The target is N-acetyltransferase GCN5.

Target sequence: MNLQLRTITKENYEAISLLEVFEEQEDFVASNTWSLLEAAYNKEYVTRGIYLDDTPVGFFMWVPKSDNTVAIWRFMIDKSHQNHGIGRQAMALALAEIKQDNSLQAIEICYNPKNSVAKSFYSSFGFQEIGLDEDDEEMLAMMYL

Starting minibinder sequence: MDKFLRRMAEIAIEYGLDEDTEEGREEIKRQLAENGIDTSNEEVTDMLINIIFAAAKKLAKQQ

Predicted complex (target, then binder):
């Protein structure tokens, strides 16, 4: 299975924007259209399409949080490709790309504390929960590098 | 499909705007502004309009 990350370009942003999660996941995942709109106004945000061969199957976005920390804000796999091990392989690729910046000391992620699938998934990569955010709405987790 | 994108795509289909024309793009831009979306940045607005037409084509094929 050949997964790769690709930049978002004039040629592929429409296809990436139309990828969907299952309806029951929509409350936990911002739409790709909204994420691309955010990235258009924030050039420091890094966006990637996740490709299985030449087929877009997912989306990834991370942003600078501090001088030596980045935060993964968006990660999704299209509903037609979920539950085939693609999500785990895609996250491994994303973490490998982020870690190419040797100045980074940590990677943060957040998720709804009621989302037990996300909690288990991110814990398996070594993210450790550090507590709820300031508004007590999202769980924050850190991976120290 | 997020609810806003679906609503805009349905508007595009309803008005016969599922073909990407200059007149259709101006109407979608007006609808975006009517729905509170900032359309002052032309590059960002064009990107969003392109996504709306792509969504409209997808919905039209699913009939």
């Amino acid at each position: 299975m050949n997964l790769q990350l690709r930049t978002i370009t004039k040629e592929n942003y429409e296809a990436i924007s139309l990828l969907e999660v299952f309806e029951e996941q929509e409350d936990f995942v911002a739409s790709n259209t909204w994420s691309l709109l955010e990235a258009a106004y924030n050039k420091e945000y890094v966006t990637r399409g996740i490709y299985l061969d030449d087929t877009p199957v997912g989306f990834f976005m991370w942003v600078p949080k501090s001088d030596n920390t980045v935060a993964i804000w968006r990660f999704m796999i299209d509903k037609s490709h979920q539950n085939h091990g693609i999500g785990r392989q895609a996250m491994a690729l994303a973490l490998a790309e982020i870690k190419q910046d040797n100045s980074l000391q940590a990677i943060e992620i957040c998720y709804n504390p009621k989302n037990s699938v996300a909690k288990s998934f991110y814990s398996s990569f070594g993210f450790q929960e550090i507590g709820l955010d300031e508004d007590d709405e999202e769980m924050l987790a850190m991976m120290y590098l | 499909m997020d609810k806003f994108l679906r609503r805009m795509a349905e508007i595009a289909i309803e008005y016969g705007l599922d073909e990407d024309t200059e007149e259709g793009r101006e109407e979608i831009k007006r609808q975006l502004a009517e729905n509170g979306i900032d359309t002052s940045n032309e590059e960002v607005t064009d990107m969003l309009i392109n996504i709306i037409f792509a969504a409209a084509k997808k919905l039209a094929k699913q009939q």

All structures here are computed models, so every effect on binding is a prediction, not a measurement.

## Design 1: D2Q

Binder D2, in the N-terminal loop, rests against the target's S31 and hydrogen-bonds to it. What does D2Q do?

The mutation is predicted to destabilize the complex, and the starting design remains the running best. The variant cannot be placed reliably on the target, so its contacts are unknown. Glutamine is longer than aspartate and uncharged, and either difference could disturb the hydrogen bond.

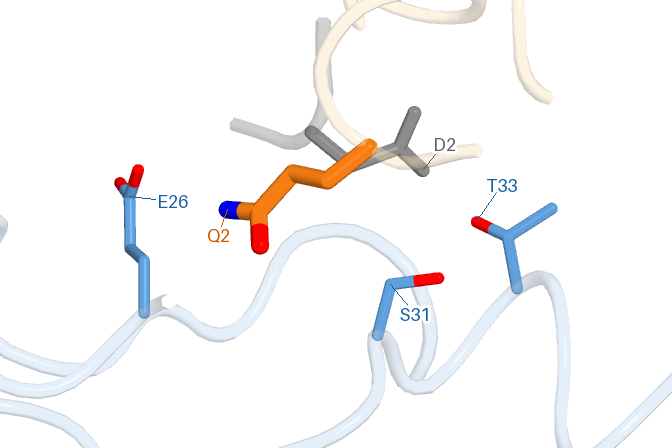
D2Q beside target E26, S31 and T33, with the old side chain gray, the new one orange and target residues blue. Only one of the repeated predictions is pictured each time, with dashes for its possible hydrogen bonds; some don't hold up in repeat predictions, and the text doesn't count them.

## Design 2: M1V and V44W

Binder M1 hydrogen-bonds through its backbone to target E20, while V44 in helix 3 lies against target A40 and Y41. How do M1V and V44W fare together?

The pair is predicted to destabilize the complex and is dropped. No dependable binding arrangement emerges. Tryptophan may be too bulky for valine's place, but the loss could come from either mutation.

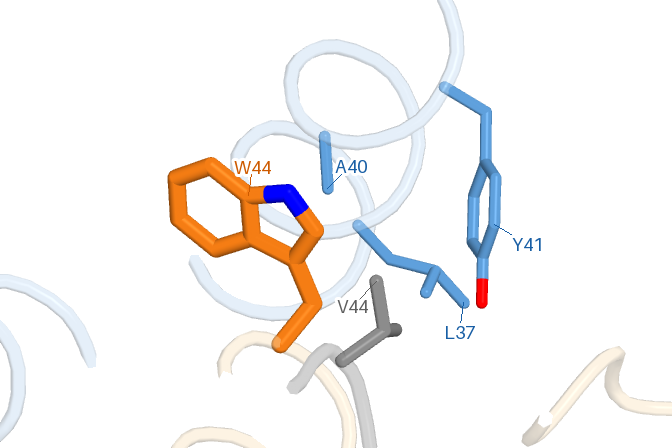
V44W with target L37, A40 and Y41.

## Design 3: A54M

In the binder's helix 3, A54 touches target E14. What follows from A54M?

Methionine here is predicted to destabilize the complex, so alanine stays. The model leaves the binder's position uncertain. One plausible reading is that the helix passes too close to the target here to accommodate a long side chain.

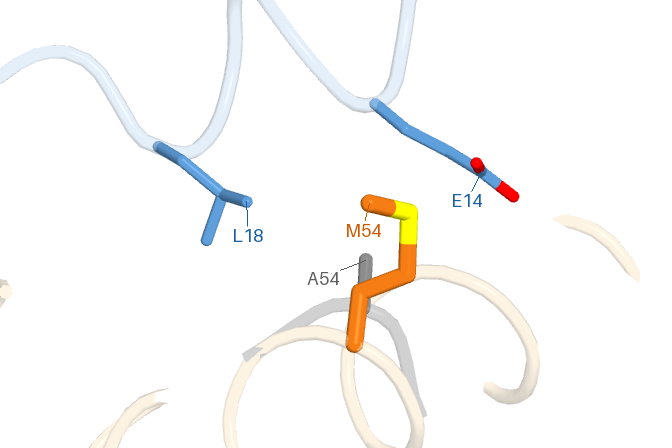
A54M with target E14 and L18.

## Design 4: E22P

E22, in the binder's helix 2, makes no lasting contact with the target. What is the effect of E22P?

Predicted stability is about the same, and the mutation is not carried forward. Proline also stays clear of the target, which suggests that the starting interface depends little on this part of the binder.

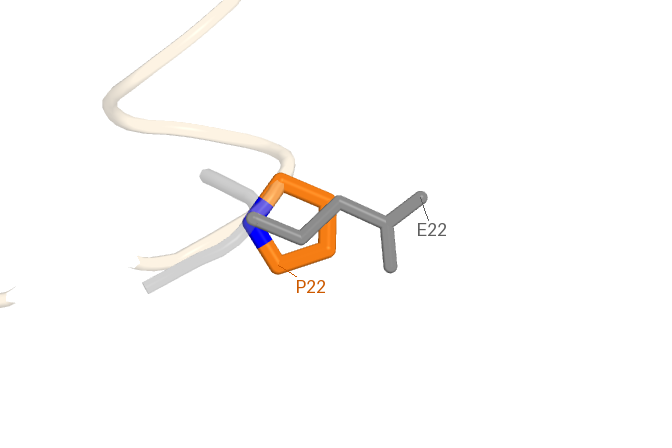
E22P, with no target residue near enough to draw.

## Design 5: V44P

Binder V44 sits near the beginning of helix 3, against target A40 and Y41. How does V44P change things?

It is predicted to stabilize the complex greatly, and this design becomes the running best. P44 keeps valine's partners, and the gains appear elsewhere: binder D2 hydrogen-bonds to target W34, binder F4 settles against that same tryptophan, and binder M47 reaches target L36. Proline restricts the backbone and is well tolerated in a helix's first turn. It may shape the start of helix 3 so that the whole binding face sits better.

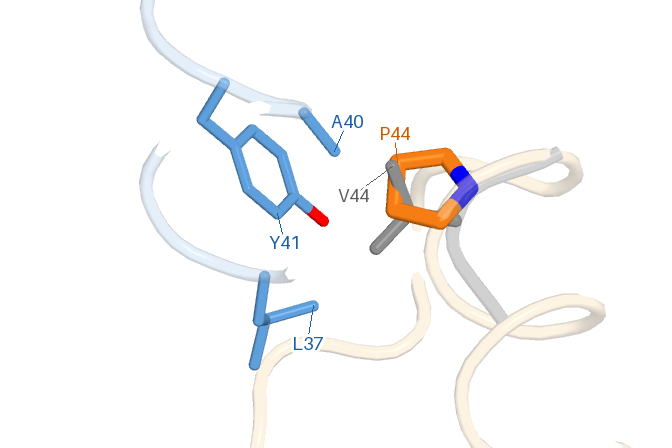
V44P with target L37, A40 and Y41.

## Design 6: F4L and P44I

In the running best, F4 in helix 1 contacts target W34, and P44 contacts target A40 and Y41. What happens with F4L and P44I?

Together they are predicted to destabilize the complex strongly, and neither is kept. I44 still meets A40 and Y41, but L4 loses steady contact. Binder D2 leaves target S31 and binder N41 leaves target Y41, although binder L5 picks up target T33 and W34. The binder seems to shift, and either mutation could be responsible.

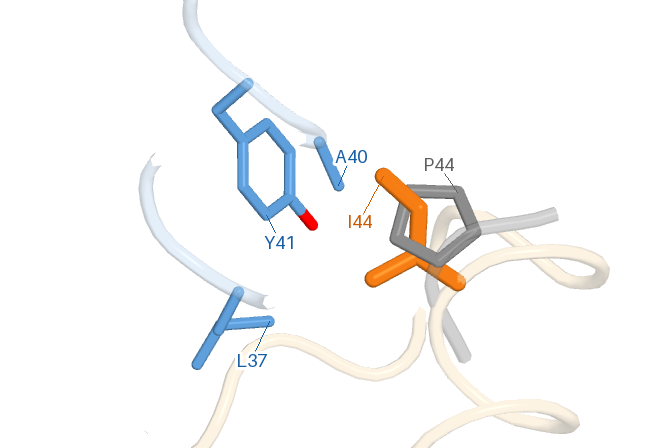
P44I with target L37, A40 and Y41.

## Design 7: N50H

Binder N50, in helix 3, lies against target Y13 and hydrogen-bonds to it. How does N50H compare?

A large destabilization of the complex is predicted, so N50 stays. There is no trustworthy placement from which to read new contacts. Histidine can also form hydrogen bonds, but its larger ring may not reproduce the geometry of asparagine's amide.

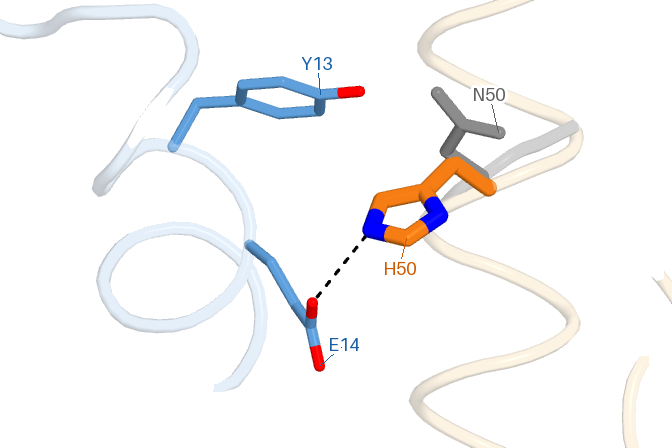
N50H with target Y13 and E14.

## Design 8: P44T

The ring of binder P44 rests on target A40 and Y41. What does P44T do?

Threonine is predicted to destabilize the complex sharply, and proline is retained. The variant finds no clear binding position. Like valine, threonine branches close to the backbone and lacks proline's ring, which fits the idea that backbone restraint matters here.

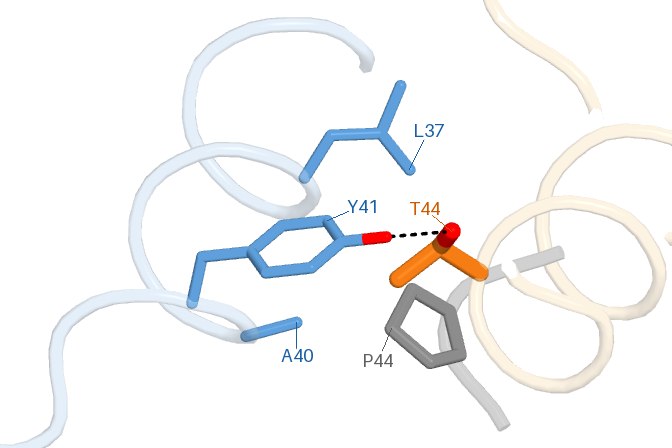
P44T with target L37, A40 and Y41.

## Design 9: I51V

Binder I51, in helix 3, nestles among target Y13, S17 and T33. What comes of I51V, which shortens it by one carbon?

The complex is predicted to be greatly destabilized, and I51 stays. V51 touches target Y13, E14 and S17 but no longer T33. Binder M47 also loses target L36 and L37, while binder N41 gains a hydrogen bond to target Y41. Isoleucine's extra reach probably helps seat the helix, including the neighboring methionine.

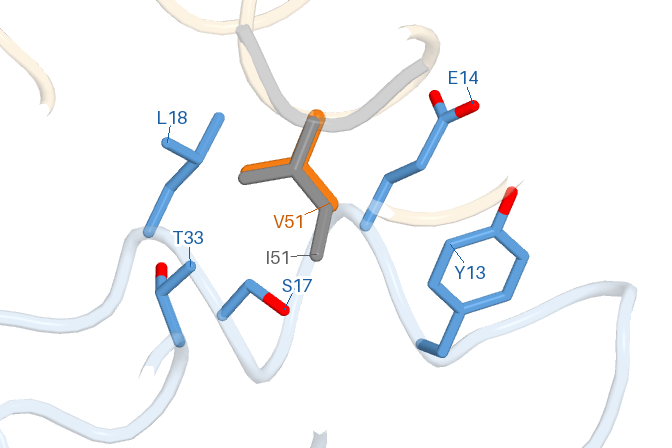
I51V with target Y13, E14, S17, L18 and T33.

## Design 10: M47A

From helix 3, binder M47 reaches target Y13, L36 and L37. How does M47A fare?

This mutation is predicted to destabilize the complex severely and is discarded. The modeled arrangement is too uncertain to show contacts. Alanine's methyl group probably cannot cover the hydrophobic patch that a long, flexible methionine spans.

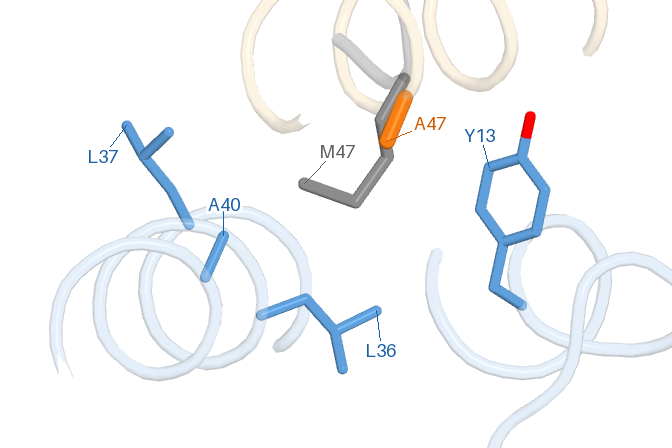
M47A with target Y13, L36, L37 and A40.

## Design 11: E22P and P44A

Binder E22 has no consistent target partner, whereas P44 touches target A40 and Y41. What results from combining E22P with P44A?

The prediction is a strongly destabilized complex, leaving the running best unchanged. No reliable placement is found. Losing P44 is a reasonable suspect given design 8, but P44A is not tested alone, and E22P was neutral in a different background.

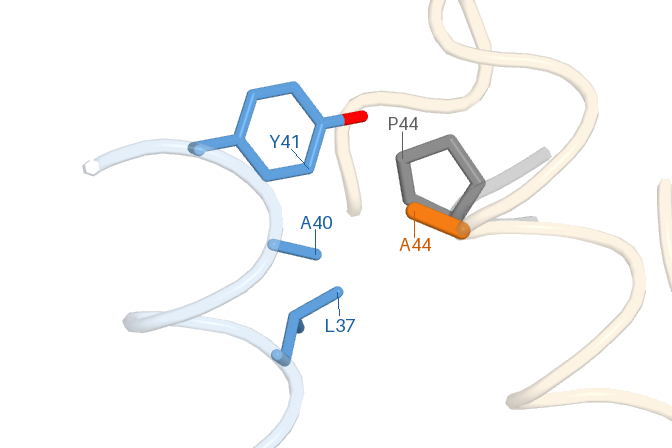
P44A with target L37, A40 and Y41.

## Design 12: K58N

Binder K58, late in helix 3, forms a salt bridge with target E20 and a hydrogen bond to the backbone of target L18. What does K58N do?

Asparagine is predicted to destabilize the complex, so lysine stays. N58 only grazes L18, and both polar interactions are gone. The position appears to need lysine's length and positive charge to engage the target's acidic side chain.

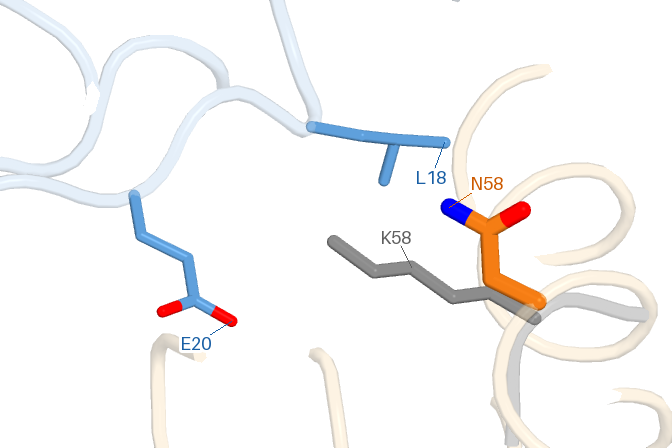
K58N with target L18 and E20.

## Design 13: D2S

Binder D2 now hydrogen-bonds to target S31 and W34 while resting against S31. What is the effect of D2S?

It is predicted to destabilize the complex greatly and is not kept. Where the variant sits is unresolved. Both the shorter serine and the longer glutamine lose to aspartate, suggesting that its charge, its particular reach, or both are important.

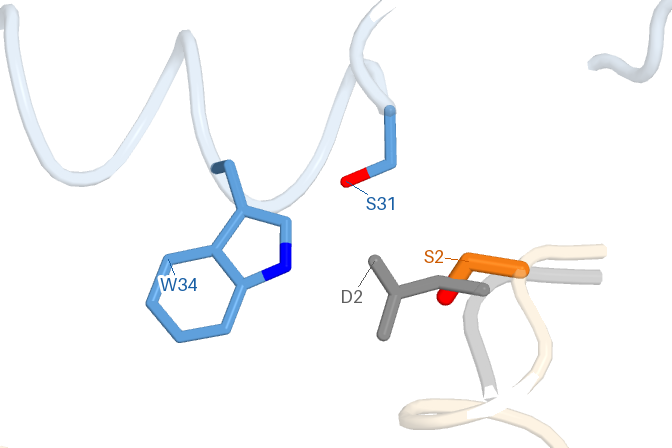
D2S with target S31 and W34.

## Design 14: M1Q and I37R

In the running best, the backbone of M1 hydrogen-bonds to target E26, and loop residue I37 leans on target W34. How do M1Q and I37R fare?

A large destabilization of the complex is predicted, and both are dropped. The model gives no firm binding arrangement. Charged arginine may be a poor substitute for isoleucine against the tryptophan, though its effect cannot be separated from that of M1Q.

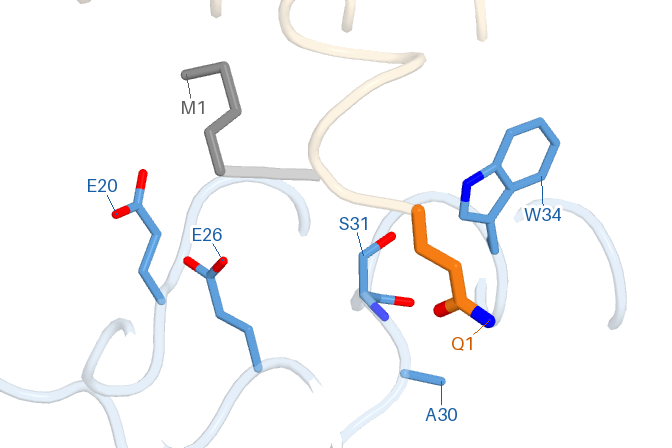
M1Q, with the variant laid onto the earlier design's pose, beside target E20, E26, A30, S31 and W34.

## Design 15: E19R

Binder E19 lies in the loop before helix 2 and has no persistent target contact. What follows from E19R?

Arginine is predicted to stabilize the complex, and E19R joins V44P in the running best. R19 forms a salt bridge with target E14. The likely gain comes from replacing a charge that would repel this glutamate with a long, positive side chain that can reach it and extend the interface.

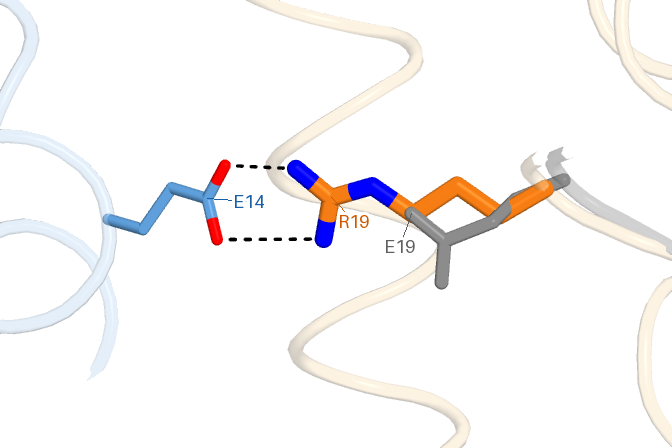
E19R with target E14.

## Design 16: F4L and R19K

Binder F4 rests on target W34, and binder R19 pairs with target E14. What happens with F4L and R19K?

The pair is predicted to destabilize the complex strongly, so F4 and R19 remain. This time L4 still touches W34, as does binder L48, but K19 holds no steady contact. Lysine may lack the reach or hydrogen-bonding geometry of arginine, and leucine may match the tryptophan less well than an aromatic ring. Neither mutation is tested alone.

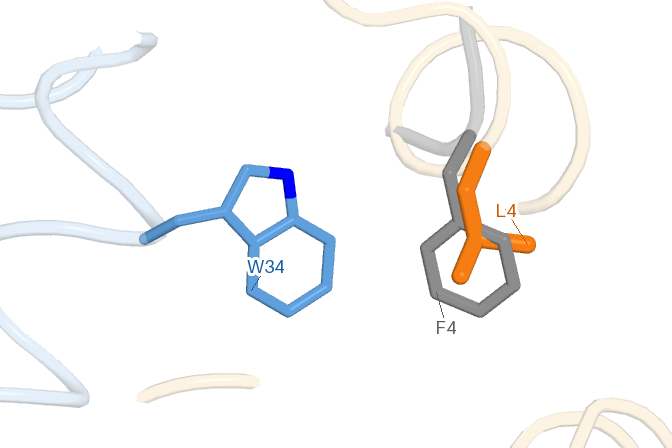
F4L with target W34.

## Design 17: I52V and Q62E

Binder I52 and Q62 are both in helix 3, and neither touches the target consistently. What do I52V and Q62E do together?

They are predicted to stabilize the complex, and both enter the running best. Neither new residue makes a lasting target contact, so the contacts do not explain the gain, and the credit cannot be assigned to one mutation.

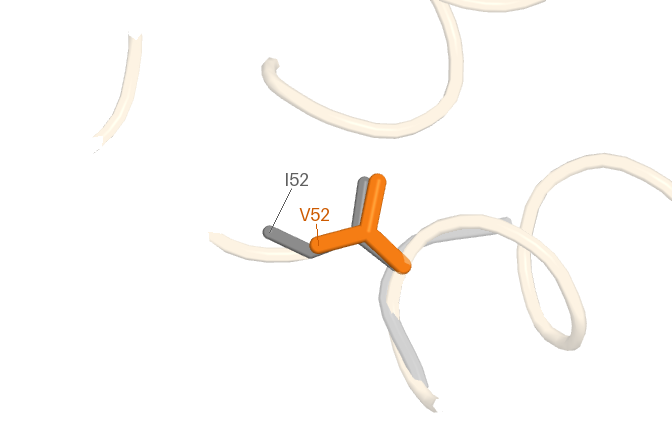
I52V, with no target residue near enough to draw.

## Design 18: E22P

Binder E22 still has no regular target partner. What does E22P do in a running best that carries E19R, V44P, I52V and Q62E?

Here it is predicted to destabilize the complex greatly, and E22 stays. P22 remains away from the target, but binder R19 loses its salt bridge with target E14. Binder D2 also stops resting against target W34, while gaining a hydrogen bond to target S31. Proline may redirect the nearby loop carrying position 19. That would have cost little in design 4, when there was no salt bridge there to lose.

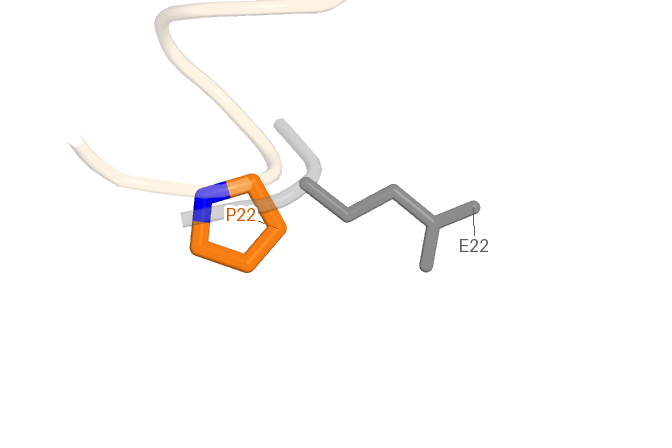
E22P, with no target residue within drawing range.

## What the predictions favor

The best design overall is design 17, which carries E19R, V44P, I52V and Q62E and is predicted to form a far more stable complex than the starting design.

Its sequence: MDKFLRRMAEIAIEYGLDRDTEEGREEIKRQLAENGIDTSNEEPTDMLINIVFAAAKKLAKEQ

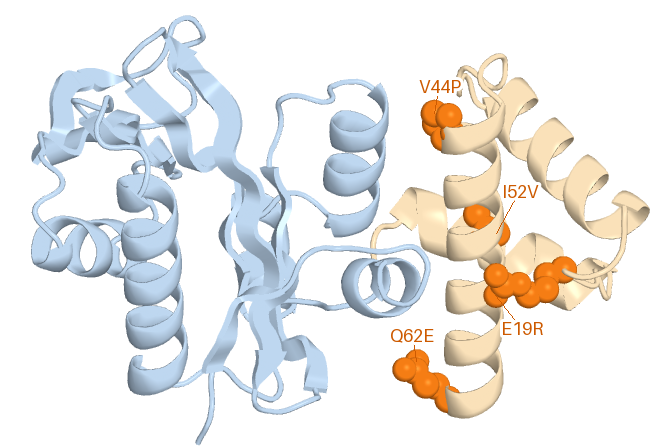
The whole final complex, with the target pale blue, the binder pale orange and side chains that differ from the start as orange spheres.

The predictions favor a binder whose helix 3 carries the center of the interface. That means proline at 44 against target A40 and Y41, a long hydrophobic methionine at 47 across target Y13, L36 and L37, and isoleucine at 51 among target Y13, S17 and T33. A compact amide at 50 hydrogen-bonds to target Y13, and a small alanine at 54 fits against target E14.

Around this center, the models favor long, positive side chains facing the target's glutamates, with binder R19 paired to E14 and binder K58 to E20. Aspartate is preferred at binder position 2, beside target S31 and W34. Binder F4 and I37 give that tryptophan nonpolar neighbors, although both were changed only in paired mutations. Binder V52 and E62 help as a pair for reasons the contacts do not show.

The predictions argue against shortening binder residues 47, 51 or 58, enlarging 50 or 54, and replacing D2 or P44. They also disfavor proline at 22 in the best design, a reminder that a mutation tolerated in one background can be costly in another.